Design review of a nanobody against an OmpR/PhoB-type domain

The target was an OmpR/PhoB-type domain-containing protein from the Terrabacteria group, possibly a single domain of it: MPAHQVQRGTEQIALTPLEFDLLVALARKPRQVFTREVLLEQVWGYRHAADTRLVNVHVQRLRSKVETDPEHPEVVLTVRGVGYKAGPP

The starting nanobody, numbered sequentially rather than by an antibody scheme, was: QVQLAETGGGLVQPGGARTLSCAASESVSNLHIMGWYRQAPGKPRELVAEILSTGIKIYGDSLKGRFTISRDNAANTVNLQMNNLAPEDTALYYCNALLATEYGNELYWGQGTQVTVSS

Structure prediction before any mutation:
Amino acid sequence: MPAHQVQRGTEQIALTPLEFDLLVALARKPRQVFTREVLLEQVWGYRHAADTRLVNVHVQRLRSKVETDPEHPEVVLTVRGVGYKAGPP
Amino acid sequence: QVQLAETGGGLVQPGGARTLSCAASESVSNLHIMGWYRQAPGKPRELVAEILSTGIKIYGDSLKGRFTISRDNAANTVNLQMNNLAPEDTALYYCNALLATEYGNELYWGQGTQVTVSS
């Protein structure tokens, strides 16, 4: 498994491979709002998985690592009723 | 359209250091991603470093600890500090940027600047 180095300022951030893939998927299509179903397919490789709670859990874990304040996220945003997107520049 | 211009390449001895700079025609704080890739002869282009609009930095896995990316808003550049250079770092280094529009993501590349590490 390739080990990418992720930092906030000078602080190293240890992401699991799935957390890293989730971050990159959102960041590289910053205008896209990803439904949980699309994220399951694109990040986890599930075509028909029904348990979207997996996405919510990983978003919570990712936020705890990359957000300065996970309760007021700026990197991974929730779009109520739709899914998740990258924060604006 | 975003124009990117790299500077700072050249010949350097093993163990040496060098800073590459990428000037952008758009404010660097408005670009969603800026970063550096490199391509050595006969090899695919590979990620060196990226900095996201939020300040999160991502480095390629072969470069751990030797390279540092930073954004300089005053100079309107994105810089790559390269330390302890080795012959395997010899490559054409490209700045890139991603700007999202209503039609999708637009990816821009500079012309590249050569870094050559030789004794």
């Amino acid at each position: 498994m390739p080990a990418h180095q992720v930092q906030r300022g000078t602080e190293q951030i240890a992401l699991t491979p799935l957390e890293f893939d989730l971050l990159v998927a959102l960041a590289r299509k910053p205008r896209q709002v990803f439904t949980r179903e699309v994220l399951l397919e694109q990040v986890w490789g599930y075509r028909h998985a029904a348990d979207t709670r997996l996405v919510n859990v990983h978003v919570q874990r990712l936020r705890s690592k990359v957000e300065t304040d996970p309760e007021h996220p700026e990197v991974v945003l929730t779009v109520r009723g739709v899914g998740y997107k990258a924060g604006p520049p | 359209q975003v124009q990117l211009a790299e500077t700072g390449g050249g010949l350097v001895q093993p163990g040496g250091a060098r800073t590459l700079s990428c000037a952008a025609s758009e404010s660097v704080s408005n670009l969603h991603i800026m970063g550096w890739y490199r391509q050595a002869p006969g090899k695919p282009r590979e990620l060196v470093a990226e900095i996201l609009s939020t300040g999160i930095k991502i480095y390629g896995d072969s470069l751990k600890g030797r390279f540092t990316i930073s954004r300089d808003n005053a100079a309107n550049t994105v810089n790559l500090q390269m330390n302890n250079l080795a012959p395997e770092d010899t490559a054409l280094y490209y700045c890139n940027a991603l700007l999202a529009t209503e039609y999708g993501n637009e990816l821009y590349w500079g012309q590249g600047t050569q870094v050559t590490v030789s004794s």

All structures were predicted, and each substitution's effect was inferred from the modelled interface rather than measured.

The first step changed the binder's T to N at position 54, in CDR2, and N to T at position 105, in CDR3. Predicted binding was greatly reduced. T54 had rested against target V75, and N105 had hydrogen-bonded to the backbone of target R28. The variant could not be placed reliably, and either substitution may have been responsible.

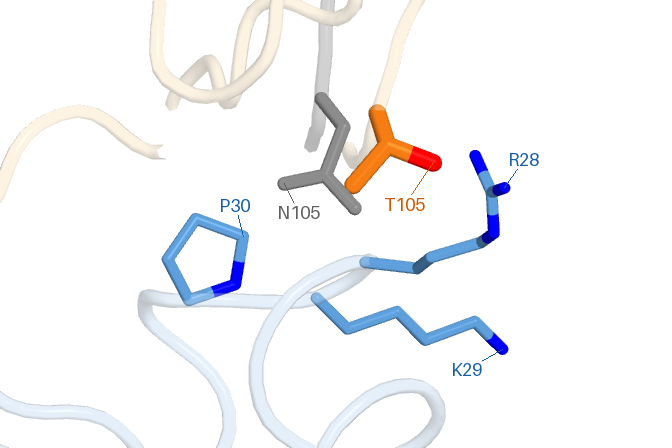
N to T at position 105 beside target R28, K29 and P30, with the old side chain gray, the new one orange and target residues blue. Throughout, dashed lines are the polar contacts of just the one model drawn; some don't hold up in repeat predictions, and the text doesn't count them.

Next came S to Q at position 53 in CDR2, which the calculation strongly disfavored. The serine had lain against target P89. With glutamine there was no dependable model of the complex, so the contacts did not reveal what the longer side chain had disturbed.

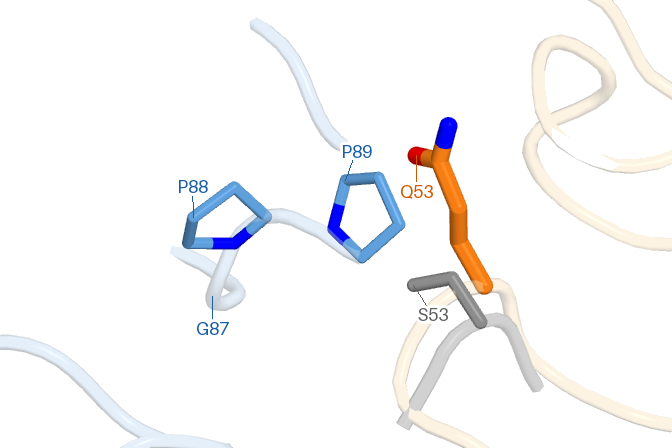
S to Q at position 53, near target G87, P88 and P89.

L to S at position 31 in CDR1, paired with T to Y at position 54, sharply reduced predicted binding. Binder L31 had only grazed target P89, whereas T54 had sat against target V75. A large ring may have been hard to fit there, but the substitutions were not separated and no trustworthy pose emerged.

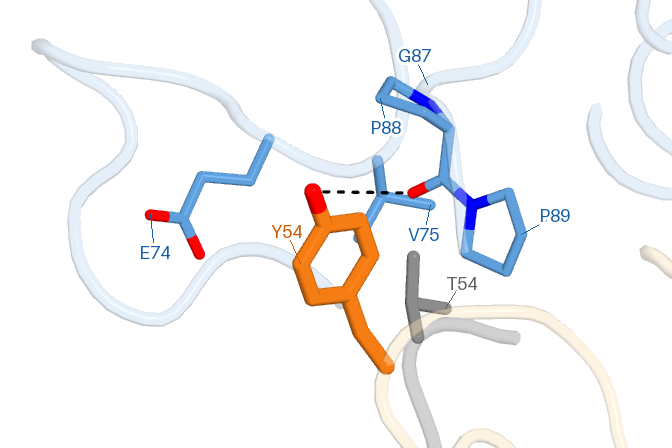
T to Y at position 54, with target E74, V75 and G87 through P89.

Changing E to P at position 102 in CDR3 improved predicted binding and gave a new running best. Both residues merely brushed target R31. Elsewhere, binder I56 gained contact with target V75, while binder H32 and S53 lost theirs with target P89. Proline restricts the backbone, so the benefit may have come from loop shape.

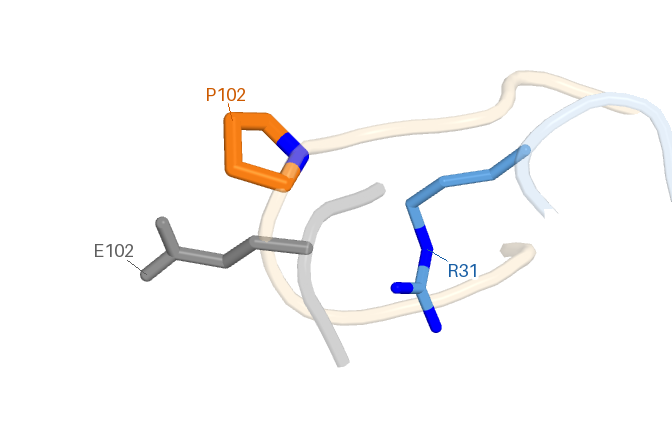
E to P at position 102, beside target R31.

The following step combined I to L at position 33, E to Q at position 50, I to Y at position 56 and Y to H at position 103. It was heavily disfavored by the calculation. Binder I33 had leaned on target R28, E50 had formed a salt bridge with that arginine, and I56 had touched target R8 and V75. Binder Y103 had no consistent partner. Losing the charge pair or crowding position 56 could explain why no clear binding mode remained.

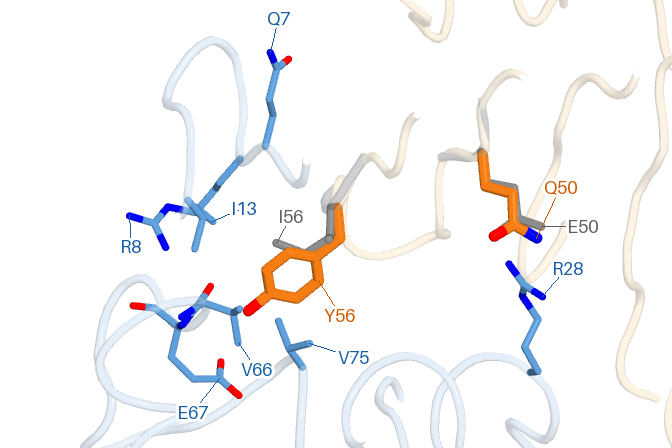
I to Y at position 56 and E to Q at position 50, overlaid on the earlier pose near target R8, R28 and V75.

Predicted binding was also much reduced by I to R at position 58 in CDR2 with G to S at position 104 in CDR3. Binder I58 had made a hydrophobic contact with target F20, while G104 had no lasting contact. Putting a charge against that ring was the likelier problem, although no reliable pose was available to confirm it.

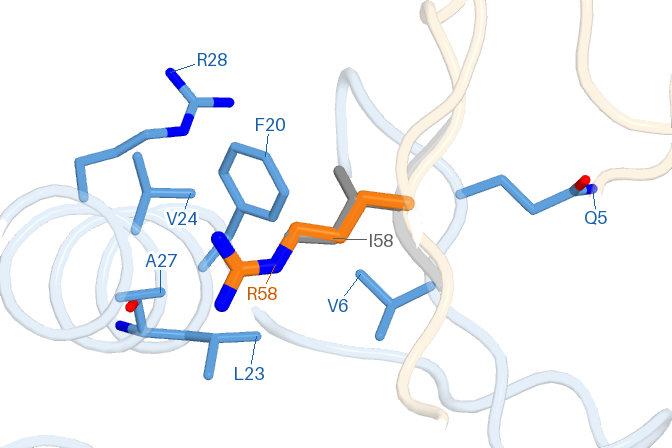
I to R at position 58, overlaid on the earlier pose near target F20, L23 and V24.

T to Q at position 101 in CDR3 left predicted binding essentially unchanged and was not kept. Either polar side chain only skimmed target R31, suggesting that extra length offered little here.

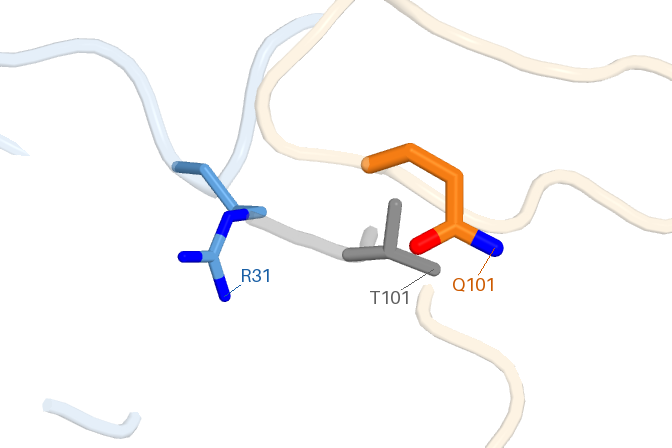
T to Q at position 101, beside target R31.

S to Q at position 53 was then tried with Y to T at position 59, both in CDR2. The calculation favored the pair, and it entered the running best. Binder Q53 settled against target P88, which the serine had scarcely reached. T59 gave up the tyrosine's packing on target Q5 and Q7 but kept the main-chain hydrogen bond with Q5, and binder D61 gained contact with target H4. Since Q53 had been disfavored in the starting design, its effect apparently depended on position 59, position 102 or both.

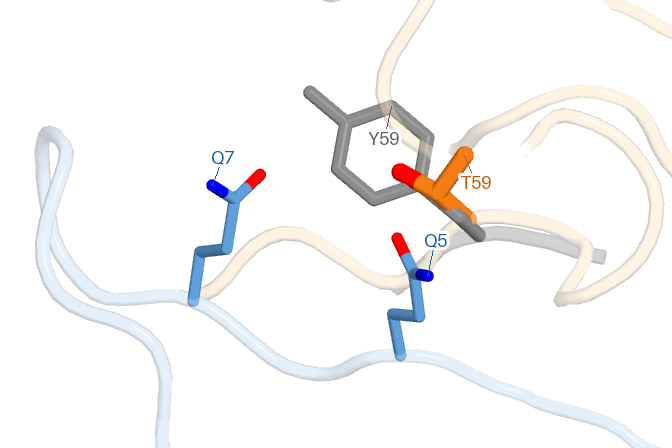
Y to T at position 59, with target Q5 and Q7.

With K to M at position 57 in CDR2, predicted binding stayed about level, and the running best was retained. Methionine preserved the backbone hydrogen bond with target Q7 and added packing against target Q7 and G9. Binder P102 lost contact with target R31, which may have offset the gain.

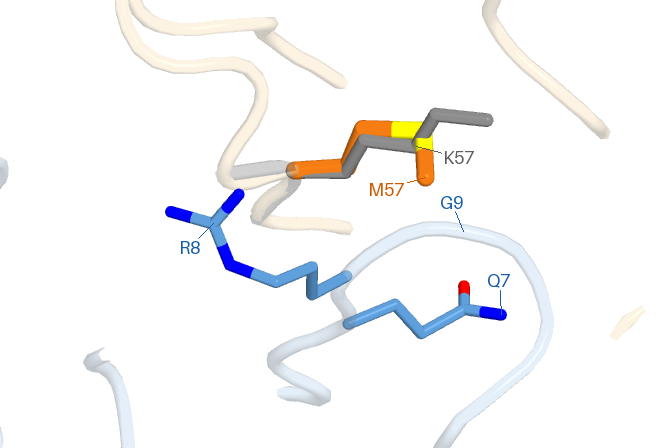
K to M at position 57, with target Q7, R8 and G9.

The next step made H to I at position 32, T to Q at position 54, K to F at position 57 and N to Q at position 105. Together they reduced predicted binding. Binder I32 reached target P89, F57 lay against target Q7, and Q54 added contact with target E74 and hydrogen bonds to target R8 and P88. However, Q105 lacked the hydrogen bond to the backbone of target R28, and binder A100 and P102 lost their packing on target P30 and R31, respectively. The CDR3 losses may have outweighed the new contacts.

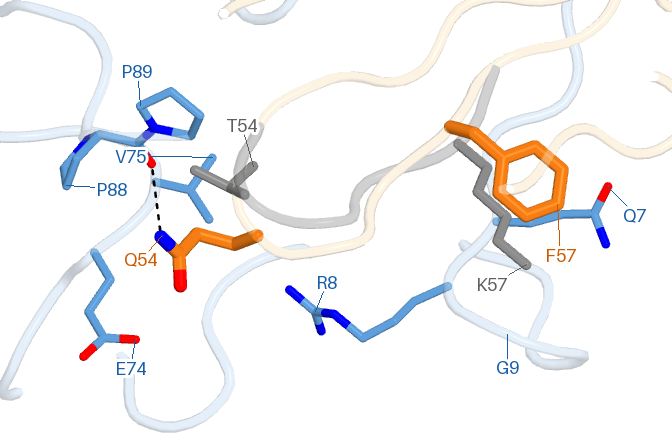
T to Q at position 54 and K to F at position 57, with target Q7, R8, E74, V75 and P88.

T to D at position 54 with K to V at position 57 was strongly disfavored by the calculation, and no convincing complex formed. Aspartate would have brought a negative charge to the threonine's contact with hydrophobic target V75, near target E74. Valine might also have disturbed the backbone bond with target Q7.

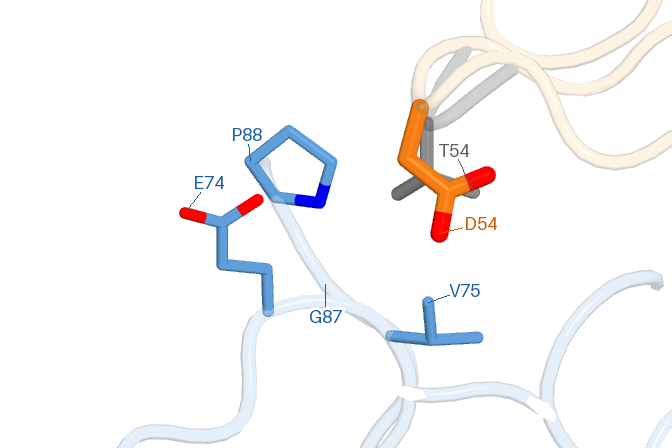
T to D at position 54, overlaid on the earlier pose near target E74, V75, G87 and P88.

On its own, K to Y at position 57 greatly reduced predicted binding. The lysine's backbone had paired with target Q7, but the variant had no settled placement. The contacts did not explain this, particularly as the similar phenylalanine had kept that bond in an earlier variant.

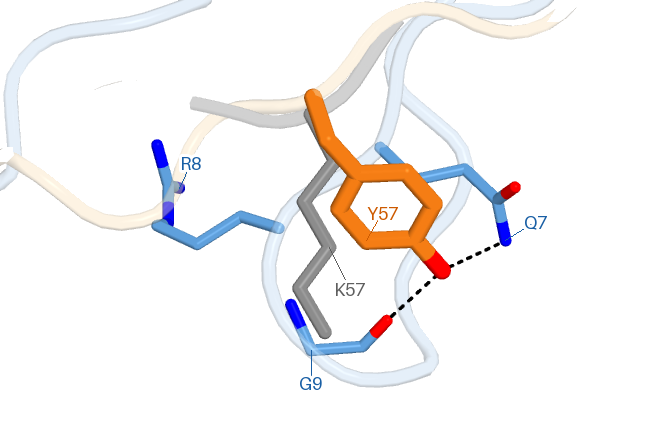
K to Y at position 57, with target Q7, R8 and G9.

Combining H to I at position 32 with T to Q at position 59 brought a large reduction in predicted binding. Binder H32 had rested on target P30, and T59 had shared a backbone bond with target Q5. The pose was now uncertain. Because I32 had appeared in a well-defined complex before, suspicion fell more on Q59, though it was not tested alone.

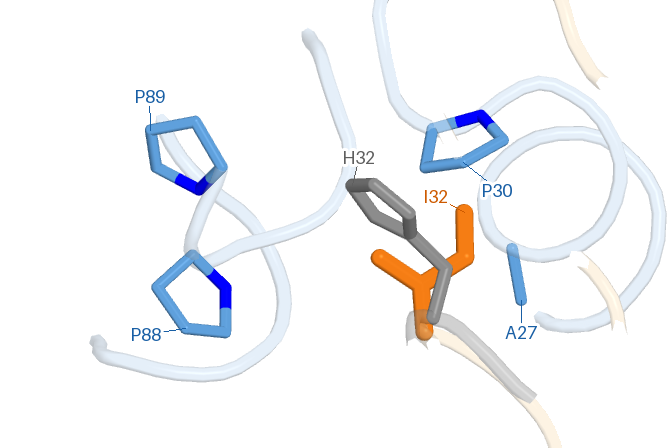
H to I at position 32, overlaid on the earlier pose near target A27, P30, P88 and P89.

T to S at position 54 and G to Y at position 55 came next, and the calculation heavily disfavored them. Serine removed a methyl group from the residue touching target V75, while tyrosine replaced a flexible glycine that had hardly met target Q7. Weaker packing or a distorted CDR2 loop could account for the lack of a credible pose.

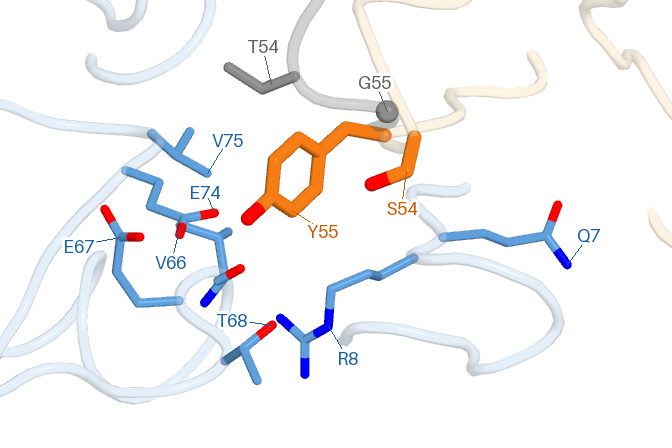
G to Y at position 55 and T to S at position 54, overlaid on the earlier pose near target Q7, R8, E74 and V75.

I to M at position 33 in CDR1 made no appreciable difference to predicted binding and was set aside. Methionine kept the contact with target R28 and extended to target A27. In what looked like an even trade, binder D61 and N105 lost hydrogen bonds to target Q5 and R28, and P102 slipped off target R31.

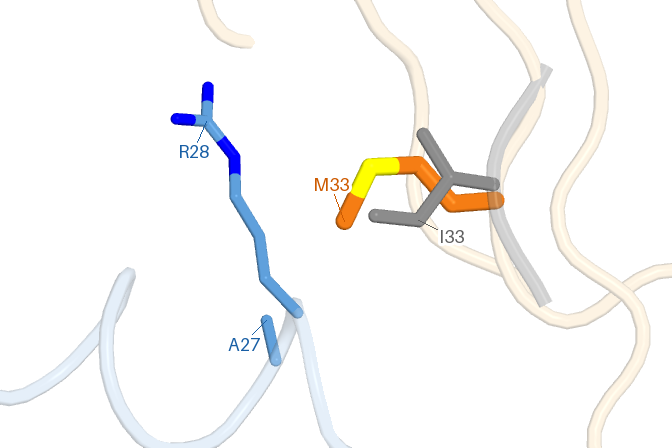
I to M at position 33, with target A27 and R28.

After G to N at position 55, predicted binding was improved, and this variant became the running best. The asparagine only lightly touched target Q7, R8 and G9, and binder D61 lost its hydrogen bond to target Q5. The contacts offered no clear reason for the gain.

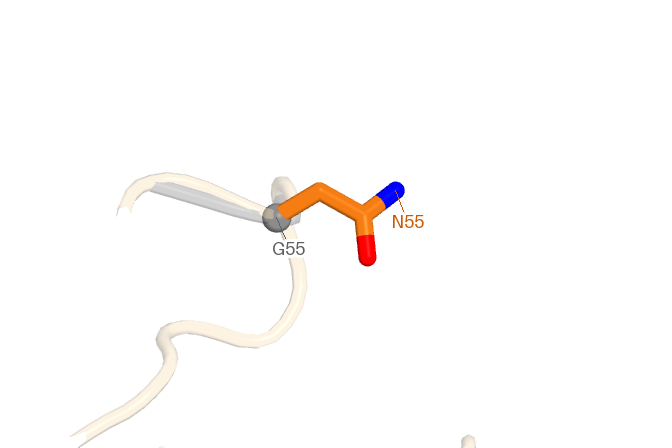
G to N at position 55, with no target residue close enough to be drawn.

T to Y at position 59, which restored the starting residue, was strongly disfavored by the calculation. The threonine's backbone had bonded to target Q5, as had the original tyrosine's, yet this variant could not be positioned with confidence. Both designs that combined binder Q53 with Y59 fared this way, suggesting that the two were poorly compatible.

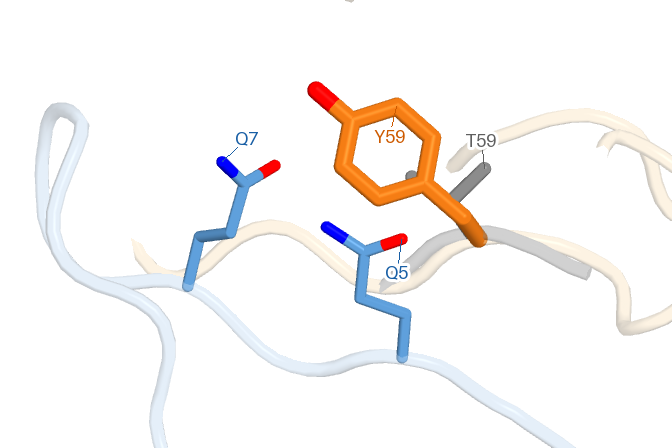
T to Y at position 59, overlaid on the earlier pose near target Q5 and Q7.

Another step joined N to G at position 55, K to M at position 57, A to G at position 100 and L to H at position 107. Predicted binding improved, and all four were carried into the running best. Binder M57 kept the backbone bond with target Q7 and lay along target Q7, R8 and G9. G100 made only faint contact with target P30 and R31, where alanine had packed, and position 107 had no steady partner before or after. Since M57 alone had been neutral, the CDR3 substitutions may have contributed, but neither was isolated.

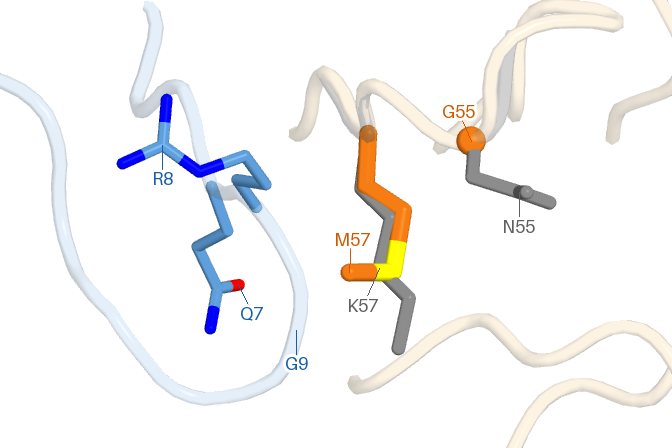
K to M at position 57 and N to G at position 55, with target Q7, R8 and G9.

P to Y at position 102 left predicted binding about the same, so proline stayed. Tyrosine touched target R31 more loosely, while binder I33 and N105 gained contacts with target A27 and K29, respectively, perhaps in compensation.

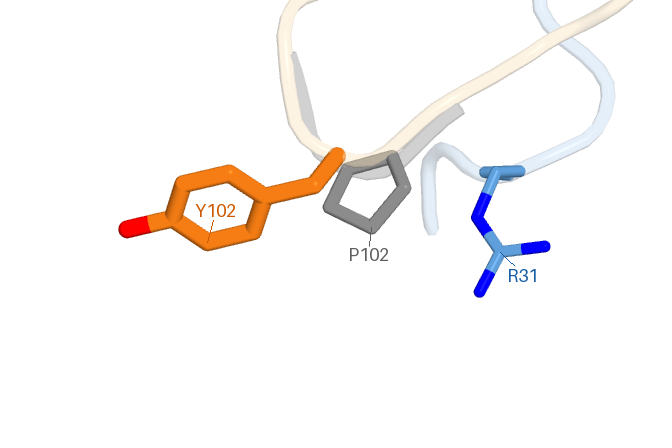
P to Y at position 102, beside target R31.

The best design overall came from the eighteenth step, with predicted binding greatly improved over the start and a confidently modelled interface. Its new residues were Q53, M57, T59, G100, P102 and H107: QVQLAETGGGLVQPGGARTLSCAASESVSNLHIMGWYRQAPGKPRELVAEILQTGIMITGDSLKGRFTISRDNAANTVNLQMNNLAPEDTALYYCNALLGTPYGNEHYWGQGTQVTVSS

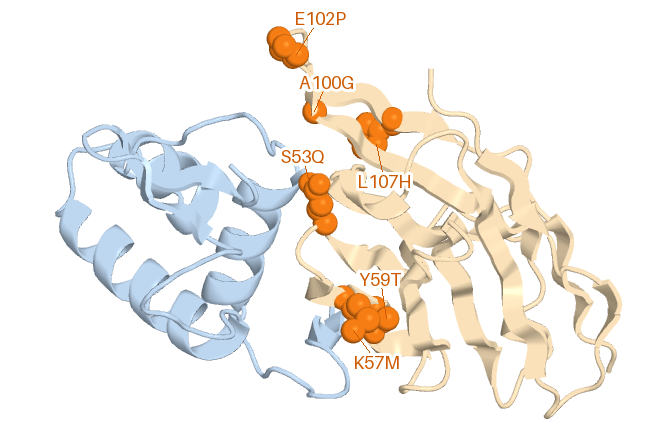
The whole final complex, with the target pale blue, the binder pale orange and the side chains that differ from the start as orange spheres.

Against this target, the predictions favored a binder that paired its backbone with the target's N-terminal segment, through positions 57, 59 and 61 to target Q7, Q5 and A3. Aliphatic side chains supported that pairing, with L52 on target A27, I56 on target R8 and V75, M57 along target Q7 to G9, and I58 on target H4 and F20. Target R28 was held by the binder's acidic E50, hydrophobic I33 and the short amide of N105, while binder H32 and L98 covered target P30. Several of these residues were never varied alone, so their importance rested mainly on modelled contacts.

The calculation also favored keeping threonine at binder position 54 against target V75, glutamine at 53 together with threonine at 59, and proline over glutamate at 102, where tyrosine later did about as well. It disfavored every variant that introduced an aromatic ring at positions 54 to 57, as well as combinations that put a charge at 54 or 58 or removed the one at 50. Extra contacts did not improve predicted binding when CDR3 lost its hydrogen bond to target R28.